Mutating a minibinder against phosphopantothenoylcysteine decarboxylase

The target was phosphopantothenoylcysteine decarboxylase, an enzyme of coenzyme A biosynthesis, from a bilaterian animal.

Target sequence, possibly a single domain of the protein: MKSTKNLIIACSGSVATIKLPVLIEKLQDPSLDFRFNIKVILTEHAKHFVDFASVPQSAELLDDEMEWKAWNKRGDPVVHIELGKWADVLVIAPLSANSLAKISMGLCDNLLMCVIRAWDLKKPLLFCPAMNTRMYDHPITSDQINKLKSWGYHEIPSIAKTLICGDTGNGAMADVDTIIIEILNKLQK

Starting minibinder, 66 residues: GNSMTKEEFIARLEELAEMEEEALEDAKQRLSASDEDDKKLYKQAIELVKKRLAQLRAEAEEAYYR

This is the structural model for those sequences.
């Protein structure tokens, strides 16, 4: 009998969000060492990149507008606190430049930011940066990533992508298979 | 919760369509400036937004003639 884990997948405003259905599908592969109960948090900017028809019905989707509706059916808990208590692991895939900055500053201006702001540091939080190469190369990106790492959050590093000129630059979200491997590694320990 | 009138439902669909139109224009602008790998993702996103916009317009038209 394999262990069941409660996983929050969070998507912020990067075009890499379009990979969300494939990520969920692969996490539900019965050959994995864990079974996942999946809830998804979408920022407003991420919603434009989600193919909602392709997201499995087993994964509950939450955004700022739907947050209160979903939790009000079960009584009156503080929604971001209850999500944090429910989750065994949080994966931010993709983490946009804007959301990275908000996390590093401790802002609480949306559901995702409040969940992160109150996150139990004993539980794994993994983040997958994804942004334009010029934003990735800016010195503040490195500073903000290192700040998150200093709190014990786990970076799944960005990977190289082909620039318009044909050169190579960093800033693409890590491959879906890499993200899954990193999640499994964090839960086995 | 309160039931939604026909007019409220149509207005809601039209509001969603306006948001998708804005997202489509933003995605087109970002595509023209995107890295080569990101261009593939933006092309997929543009097709997704176009499909949703067409569905919203069809739903609003169907509701209007109901």
């Amino acid at each position: 009998m394999k262990s069941t884990k409660n996983l929050i997948i969070a998507c912020s405003g990067s075009v890499a969000t379009i990979k969300l259905p494939v990520l969920i599908e692969k996490l539900q592969d019965p050959s994995l060492d864990f079974r996942f109960n999946i809830k998804v948090i979408l920022t407003e900017h991420a919603k434009h990149f989600v193919d909602f028809a392709s997201v499995p019905q087993s994964a509950e989707l939450l955004d700022d507008e739907m947050e209160w509706k979903a939790w009000n059916k079960r009584g009156d808990p503080v929604v971001h606190i209850e999500l944090g208590k429910w989750a065994d692991v949080l994966v931010i895939a993709p983490l946009s430049a804007n959301s990275l900055a908000k996390i590093s500053m401790g802002l609480c201006d949306n559901l995702l930011m409040c969940v992160i702001r109150a996150w139990d540091l004993k539980k794994p939080l993994l983040f997958c940066p994804a942004m334009n190469t010029r934003m990735y190369d800016h010195p503040i990106t490195s500073d903000q990533i290192n700040k998150l790492k200093s709190w014990g959050y786990h970076e799944i590093p960005s990977i190289a992508k082909t620039l318009i000129c044909g050169d190579t630059g960093n800033g693409a979200m890590a491959d879906v298979d890499t993200i899954i491997i990193e999640i499994l590694n964090k839960l086995q320990k | 919760g309160n039931s939604m009138t026909k007019e409220e439902f149509i207005a809601r669909l039209e509001e969603l369509a306006e948001m998708e139109e804005e997202a489509l224009e933003d995605a087109k602008q970002r595509l023209s400036a995107s890295d080569e790998d990101d261009k593939k993702l933006y092309k997929q996103a543009i097709e997704l937004v176009k499909k949703r916009l067409a569905q919203l317009r069809a739903e609003a038209e169907e509701a209007y003639y109901r």

The site on the target took in a helical stretch bearing V15, I18, K19 and V22, a helix and loop running from H45 to F52, and a strand and loop from K161 to I164. Every structure and binding effect described here came from computation, not measurement.

The starting binder relied mostly on its second helix. Its L41 lay against target V15 and K19, Y42 against V15 and F49, and R52 hydrogen-bonded to the target backbone at H48 and V50. An acidic run, binder D35 to D38, met the strand around target K161. Each variant was made from the best design so far, which I call the parent.

The first mutation, A45V in the second helix, reduced predicted binding. The alanine had rested against target F49, and with valine the binder could not be placed reliably. A branched side chain may have been too bulky there, and valine also suits a helix less well.

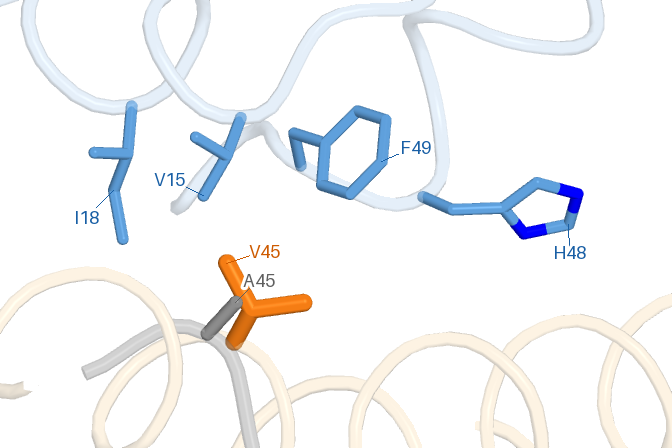
A45V beside target V15, I18, H48 and F49, with the old side chain in gray, the new one in orange and target residues in blue. These views use one predicted model apiece and draw its polar contacts as dashes; the text goes by what most predictions agree on, which may be fewer bonds.

For L48F, the predicted effect was negative. Binder L48, one turn further along, had contacted target D51, and the variant gave no dependable model of the complex. A large, rigid ring perhaps fitted poorly against this target loop.

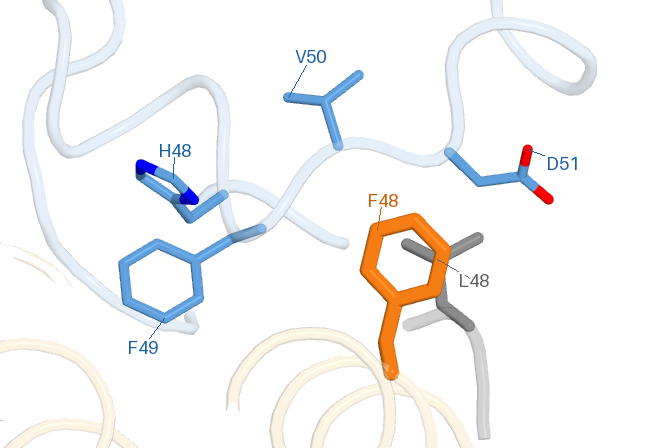
L48F with target H48, F49, V50 and D51.

M19G and L41F together improved predicted binding. Position 19, in the first helix, only grazed target H48 before and after. At 41, phenylalanine kept the leucine's contact with target K19 and exchanged V15 for I18 and V22, while binder R52 gained a hydrogen bond to the backbone of target K47. The broader ring plausibly covered these aliphatic side chains better, although neither mutation was tested alone. This variant became the parent.

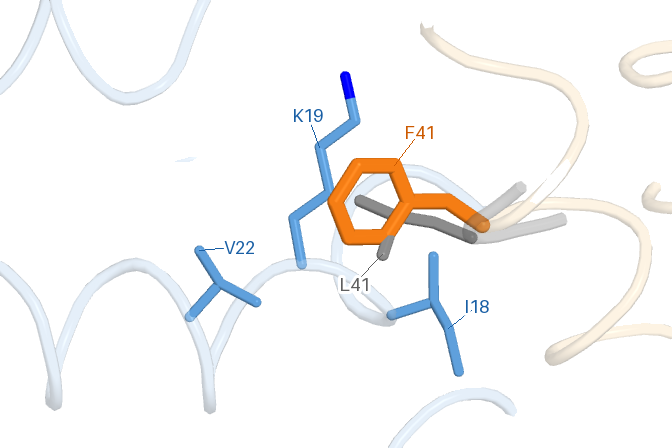
L41F near target I18, K19 and V22, with the old binder superimposed on the new pose.

R30V, in the first helix, had a positive predicted effect and was kept. The arginine had touched target V15 and hydrogen-bonded to the backbone of M131. Valine gave up that bond but stayed against V15, which binder A27 now also reached, and binder S32 gained a main-chain hydrogen bond with target I164. I suspect the compact, nonpolar side chain let this end of the helix settle more snugly.

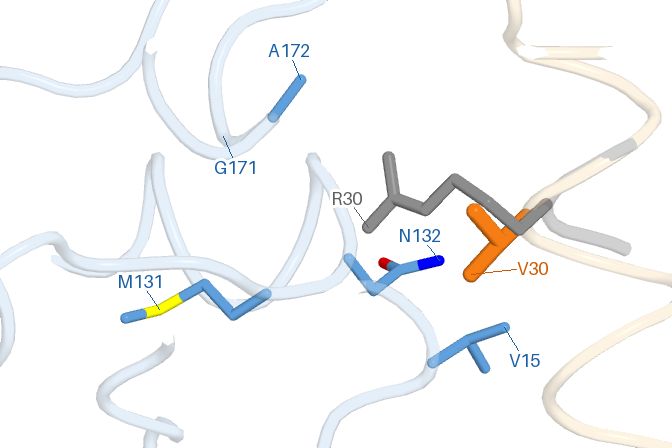
R30V among target V15, M131, N132, G171 and A172.

Combining Q29K with L48F sharply reduced predicted binding. In the parent, Q29 had only brushed target N132, whereas L48 now lay against F49, V50 and D51. No reliable complex emerged. L48F was the likelier cause, having been unfavorable alone, but the lysine may have contributed.

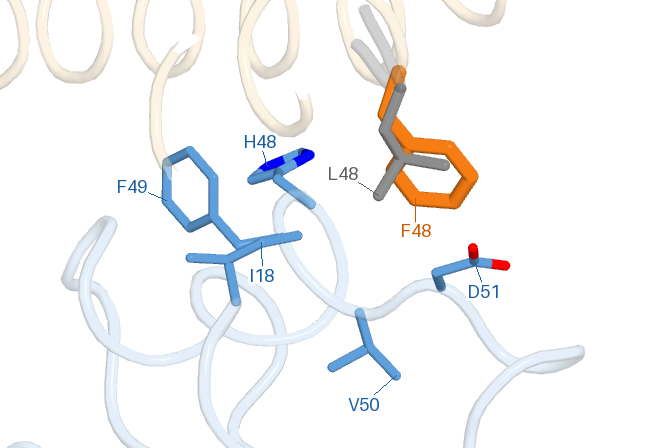
L48F with target I18 and H48 through D51.

The predicted effect of A23F with S32D was strongly negative. Binder A23 had been tucked against target H48 and F49, and S32 against I164, but the variant's placement was uncertain. Phenylalanine could have crowded the two target rings, or aspartate could have been unwelcome beside an isoleucine.

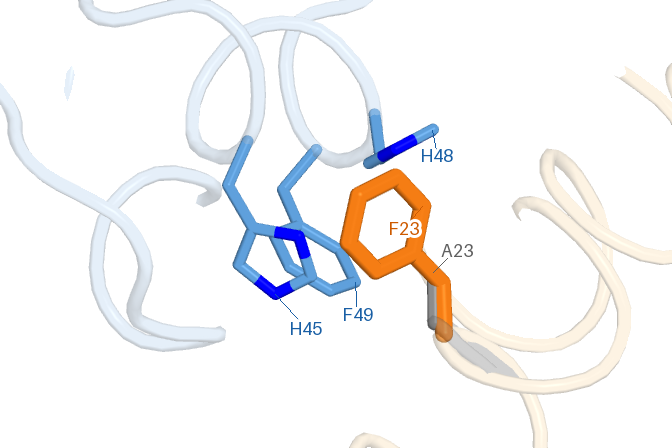
A23F near target H45, H48 and F49, with the variant overlaid on the parent's pose.

With L48Q, predicted binding was greatly reduced. Leucine's fit against target F49, V50 and D51 gave way to no well-defined arrangement. Glutamine is similar in size but polar, so this result and L48F together suggested that the position needed both hydrophobicity and a leucine-like shape.

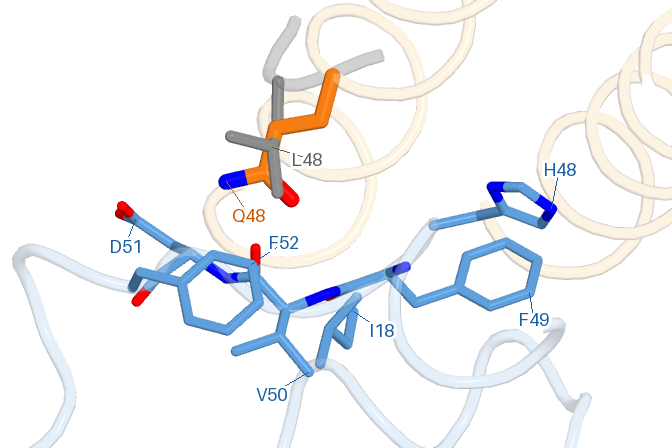
L48Q with target I18 and H48 through F52.

A variant carrying F41S and V49Y had a large negative predicted effect. Binder F41 had covered target K19 and V22, and binder V49 had touched target F49. Serine removed most of a nonpolar side chain and tyrosine added bulk where space may have been short, but without a trustworthy model or single mutations I could not separate the two.

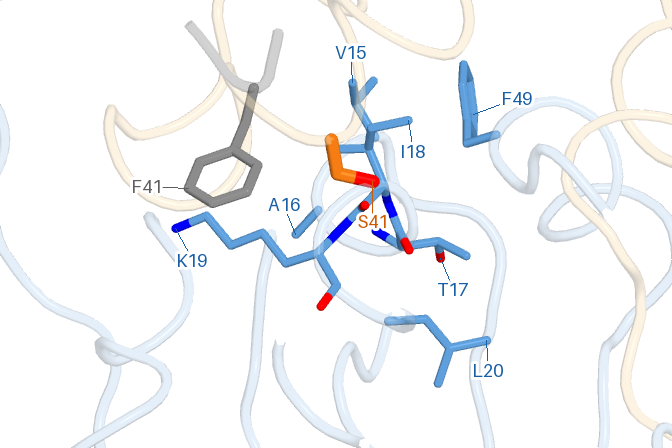
F41S near target V15 through L20 and F49, with the variant overlaid on the parent's pose.

S32A paired with F41L left predicted binding much reduced. The parent's S32 had met target I164, and its F41 had met K19 and V22, while the variant could not be positioned with confidence. Since the hydrogen bond at 32 used the main chain, which alanine retains, the return to leucine at 41 seemed the more probable cause.

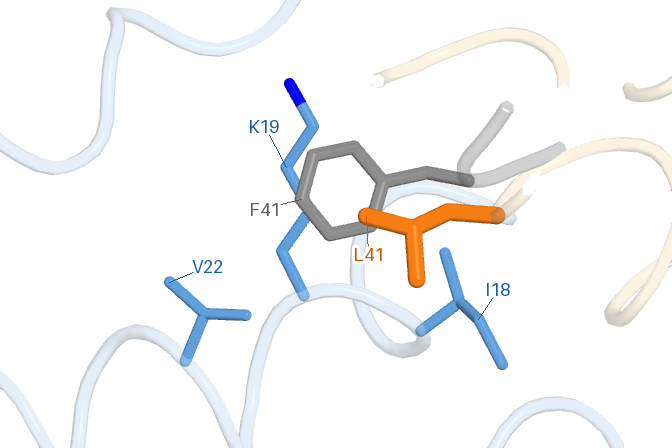
F41L beside target I18, K19 and V22.

D38W was strongly negative in its predicted effect. The aspartate, near the start of the second helix, had formed salt bridges with target K19 and K161. The tryptophan variant found no convincing placement, presumably because a bulky neutral ring could not pair with those lysines and might have crowded them.

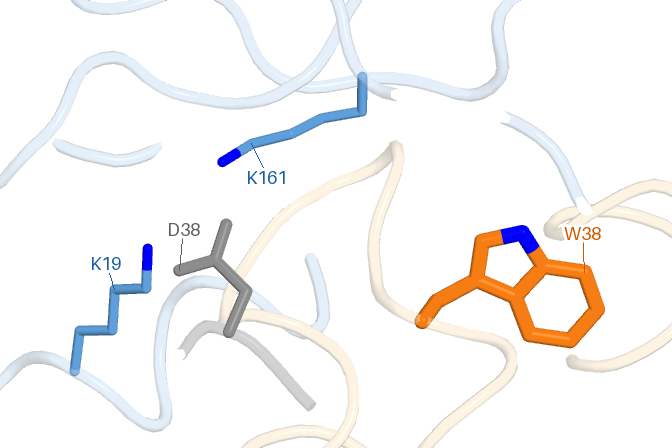
D38W with target K19 and K161, the variant superimposed on the parent's pose.

Predicted binding was greatly reduced by A27L plus Y42H. Binder A27 and Y42 had approached target V15 from different helices, with the tyrosine also reaching I18. The new complex was too uncertain to interpret. Leucine may have overfilled the space, or the smaller, more polar histidine may have covered the patch poorly.

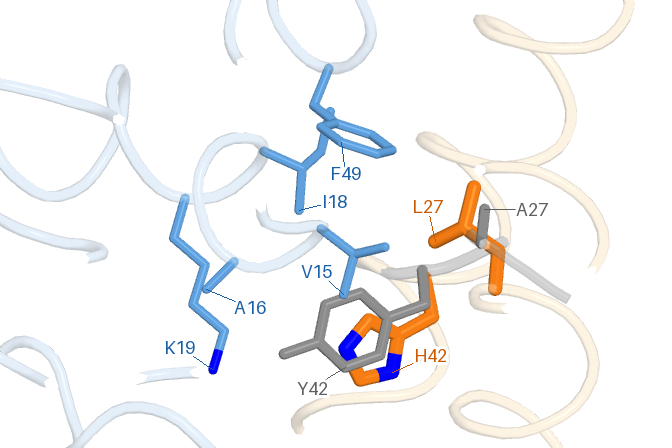
Y42H and A27L with target V15, A16, I18, K19 and F49.

S34D and Q44S together had a strongly negative predicted effect. Binder S34, in the loop, had only skimmed target T162, as Q44 had I18, and the variant yielded no reliable pose. Such marginal contacts did not explain so large a loss.

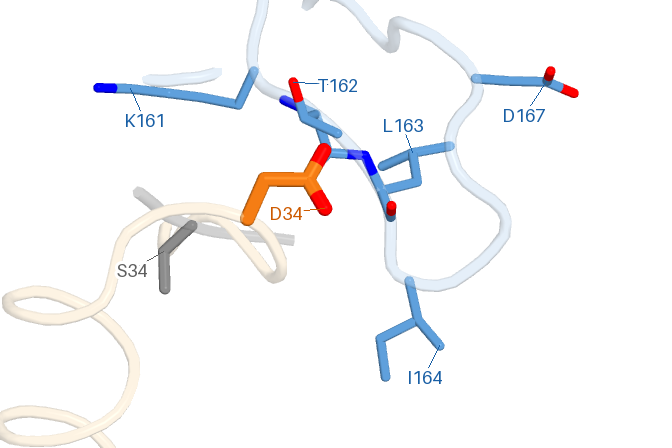
S34D near target K161 through I164 and D167, with the variant overlaid on the parent's pose.

A23S alone sharply reduced predicted binding. The alanine methyl had sat against target H48 and F49, and adding a hydroxyl left the binder without a clear placement. Burying a polar group there was probably costly. Alongside the variant containing A23F, this pointed to a position that preferred something both small and nonpolar.

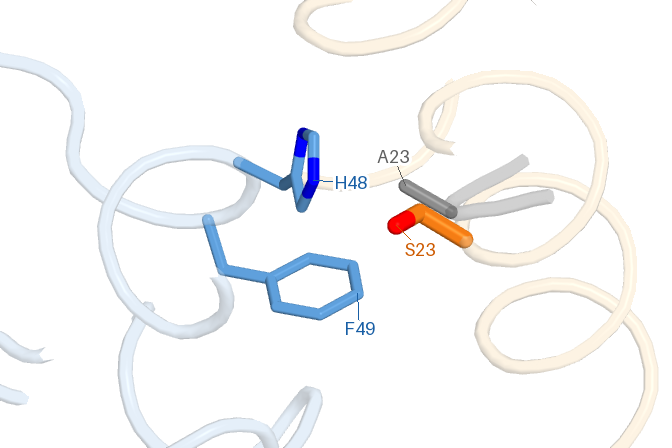
A23S beside target H48 and F49.

When S32A was combined with A33V, predicted binding improved, and both were carried forward. Position 32 lost its main-chain hydrogen bond and kept only a glancing contact with target I164. At 33, alanine had hardly reached target K161 to L163, whereas valine sat against L163. That hydrophobic contact may have supplied the gain, though it was not isolated. The tolerance of S32A here also added to my earlier suspicion of F41L.

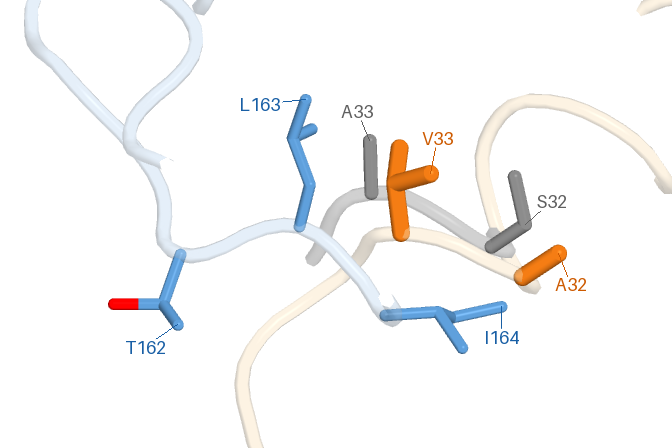
A33V and S32A with target T162, L163 and I164.

The predicted effect of D26E, in the first helix, was positive. Aspartate had scarcely reached target V15, but glutamate lay against V15 and F49 and hydrogen-bonded to H45. Binder A32 also made fuller contact with target I164. The extra methylene apparently let the side chain cross the nonpolar surface and bring its carboxylate to the histidine.

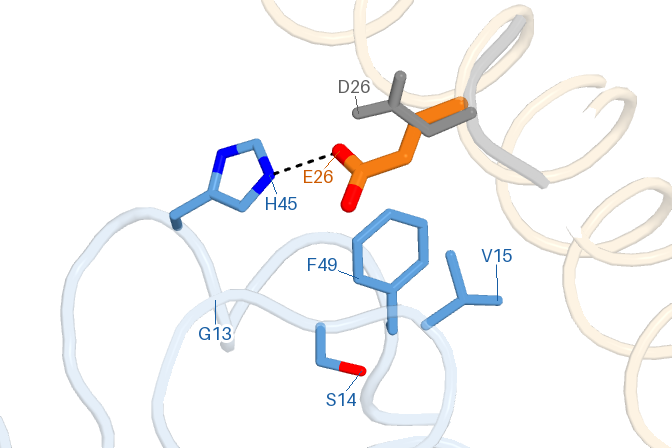
D26E among target G13, S14, V15, H45 and F49.

That variant was the best design overall, carrying M19G, D26E, R30V, S32A, A33V and L41F. Its predicted binding was greatly improved over the start, and its interface was modelled with confidence.

Final sequence: GNSMTKEEFIARLEELAEGEEEALEEAKQVLAVSDEDDKKFYKQAIELVKKRLAQLRAEAEEAYYR

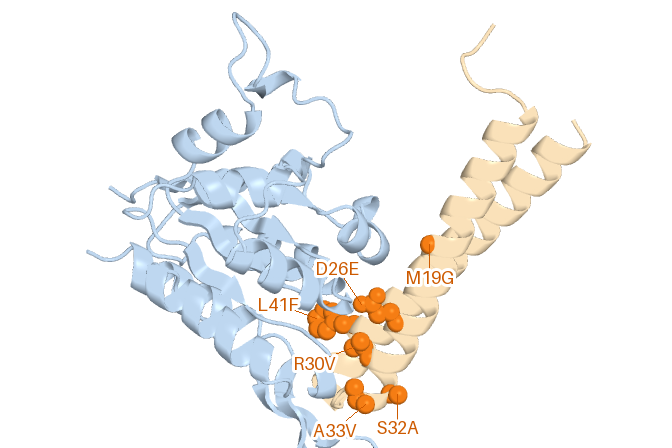
The whole final complex, with the target in pale blue, the binder in pale orange and side chains that differ from the start as orange spheres.

Against this target, the predictions favored a closely fitted hydrophobic face spread over two helices. On the first, they favored alanine at 23 against target H48 and F49, compact A27 and V30 against V15, and A32 and V33 against I164 and L163. On the second, they favored aromatic F41 over target K19 and V22, Y42 over V15 and I18, a small residue at 45, and aliphatic L48 and V49 beside F49. Several of these preferences rested only on paired mutations.

Polar side chains completed the modelled interface: glutamate at 26 reaching target H45, aspartate at 38 pairing with K19, and the untested E20 and R52 bonding to target H48 and the nearby backbone. The predictions argued against extra bulk at 45 and 48, and probably at 23 and 27, against polar groups at 23 or 48, against shrinking the ring at 41, and against trading the charge at 38 for a large aromatic.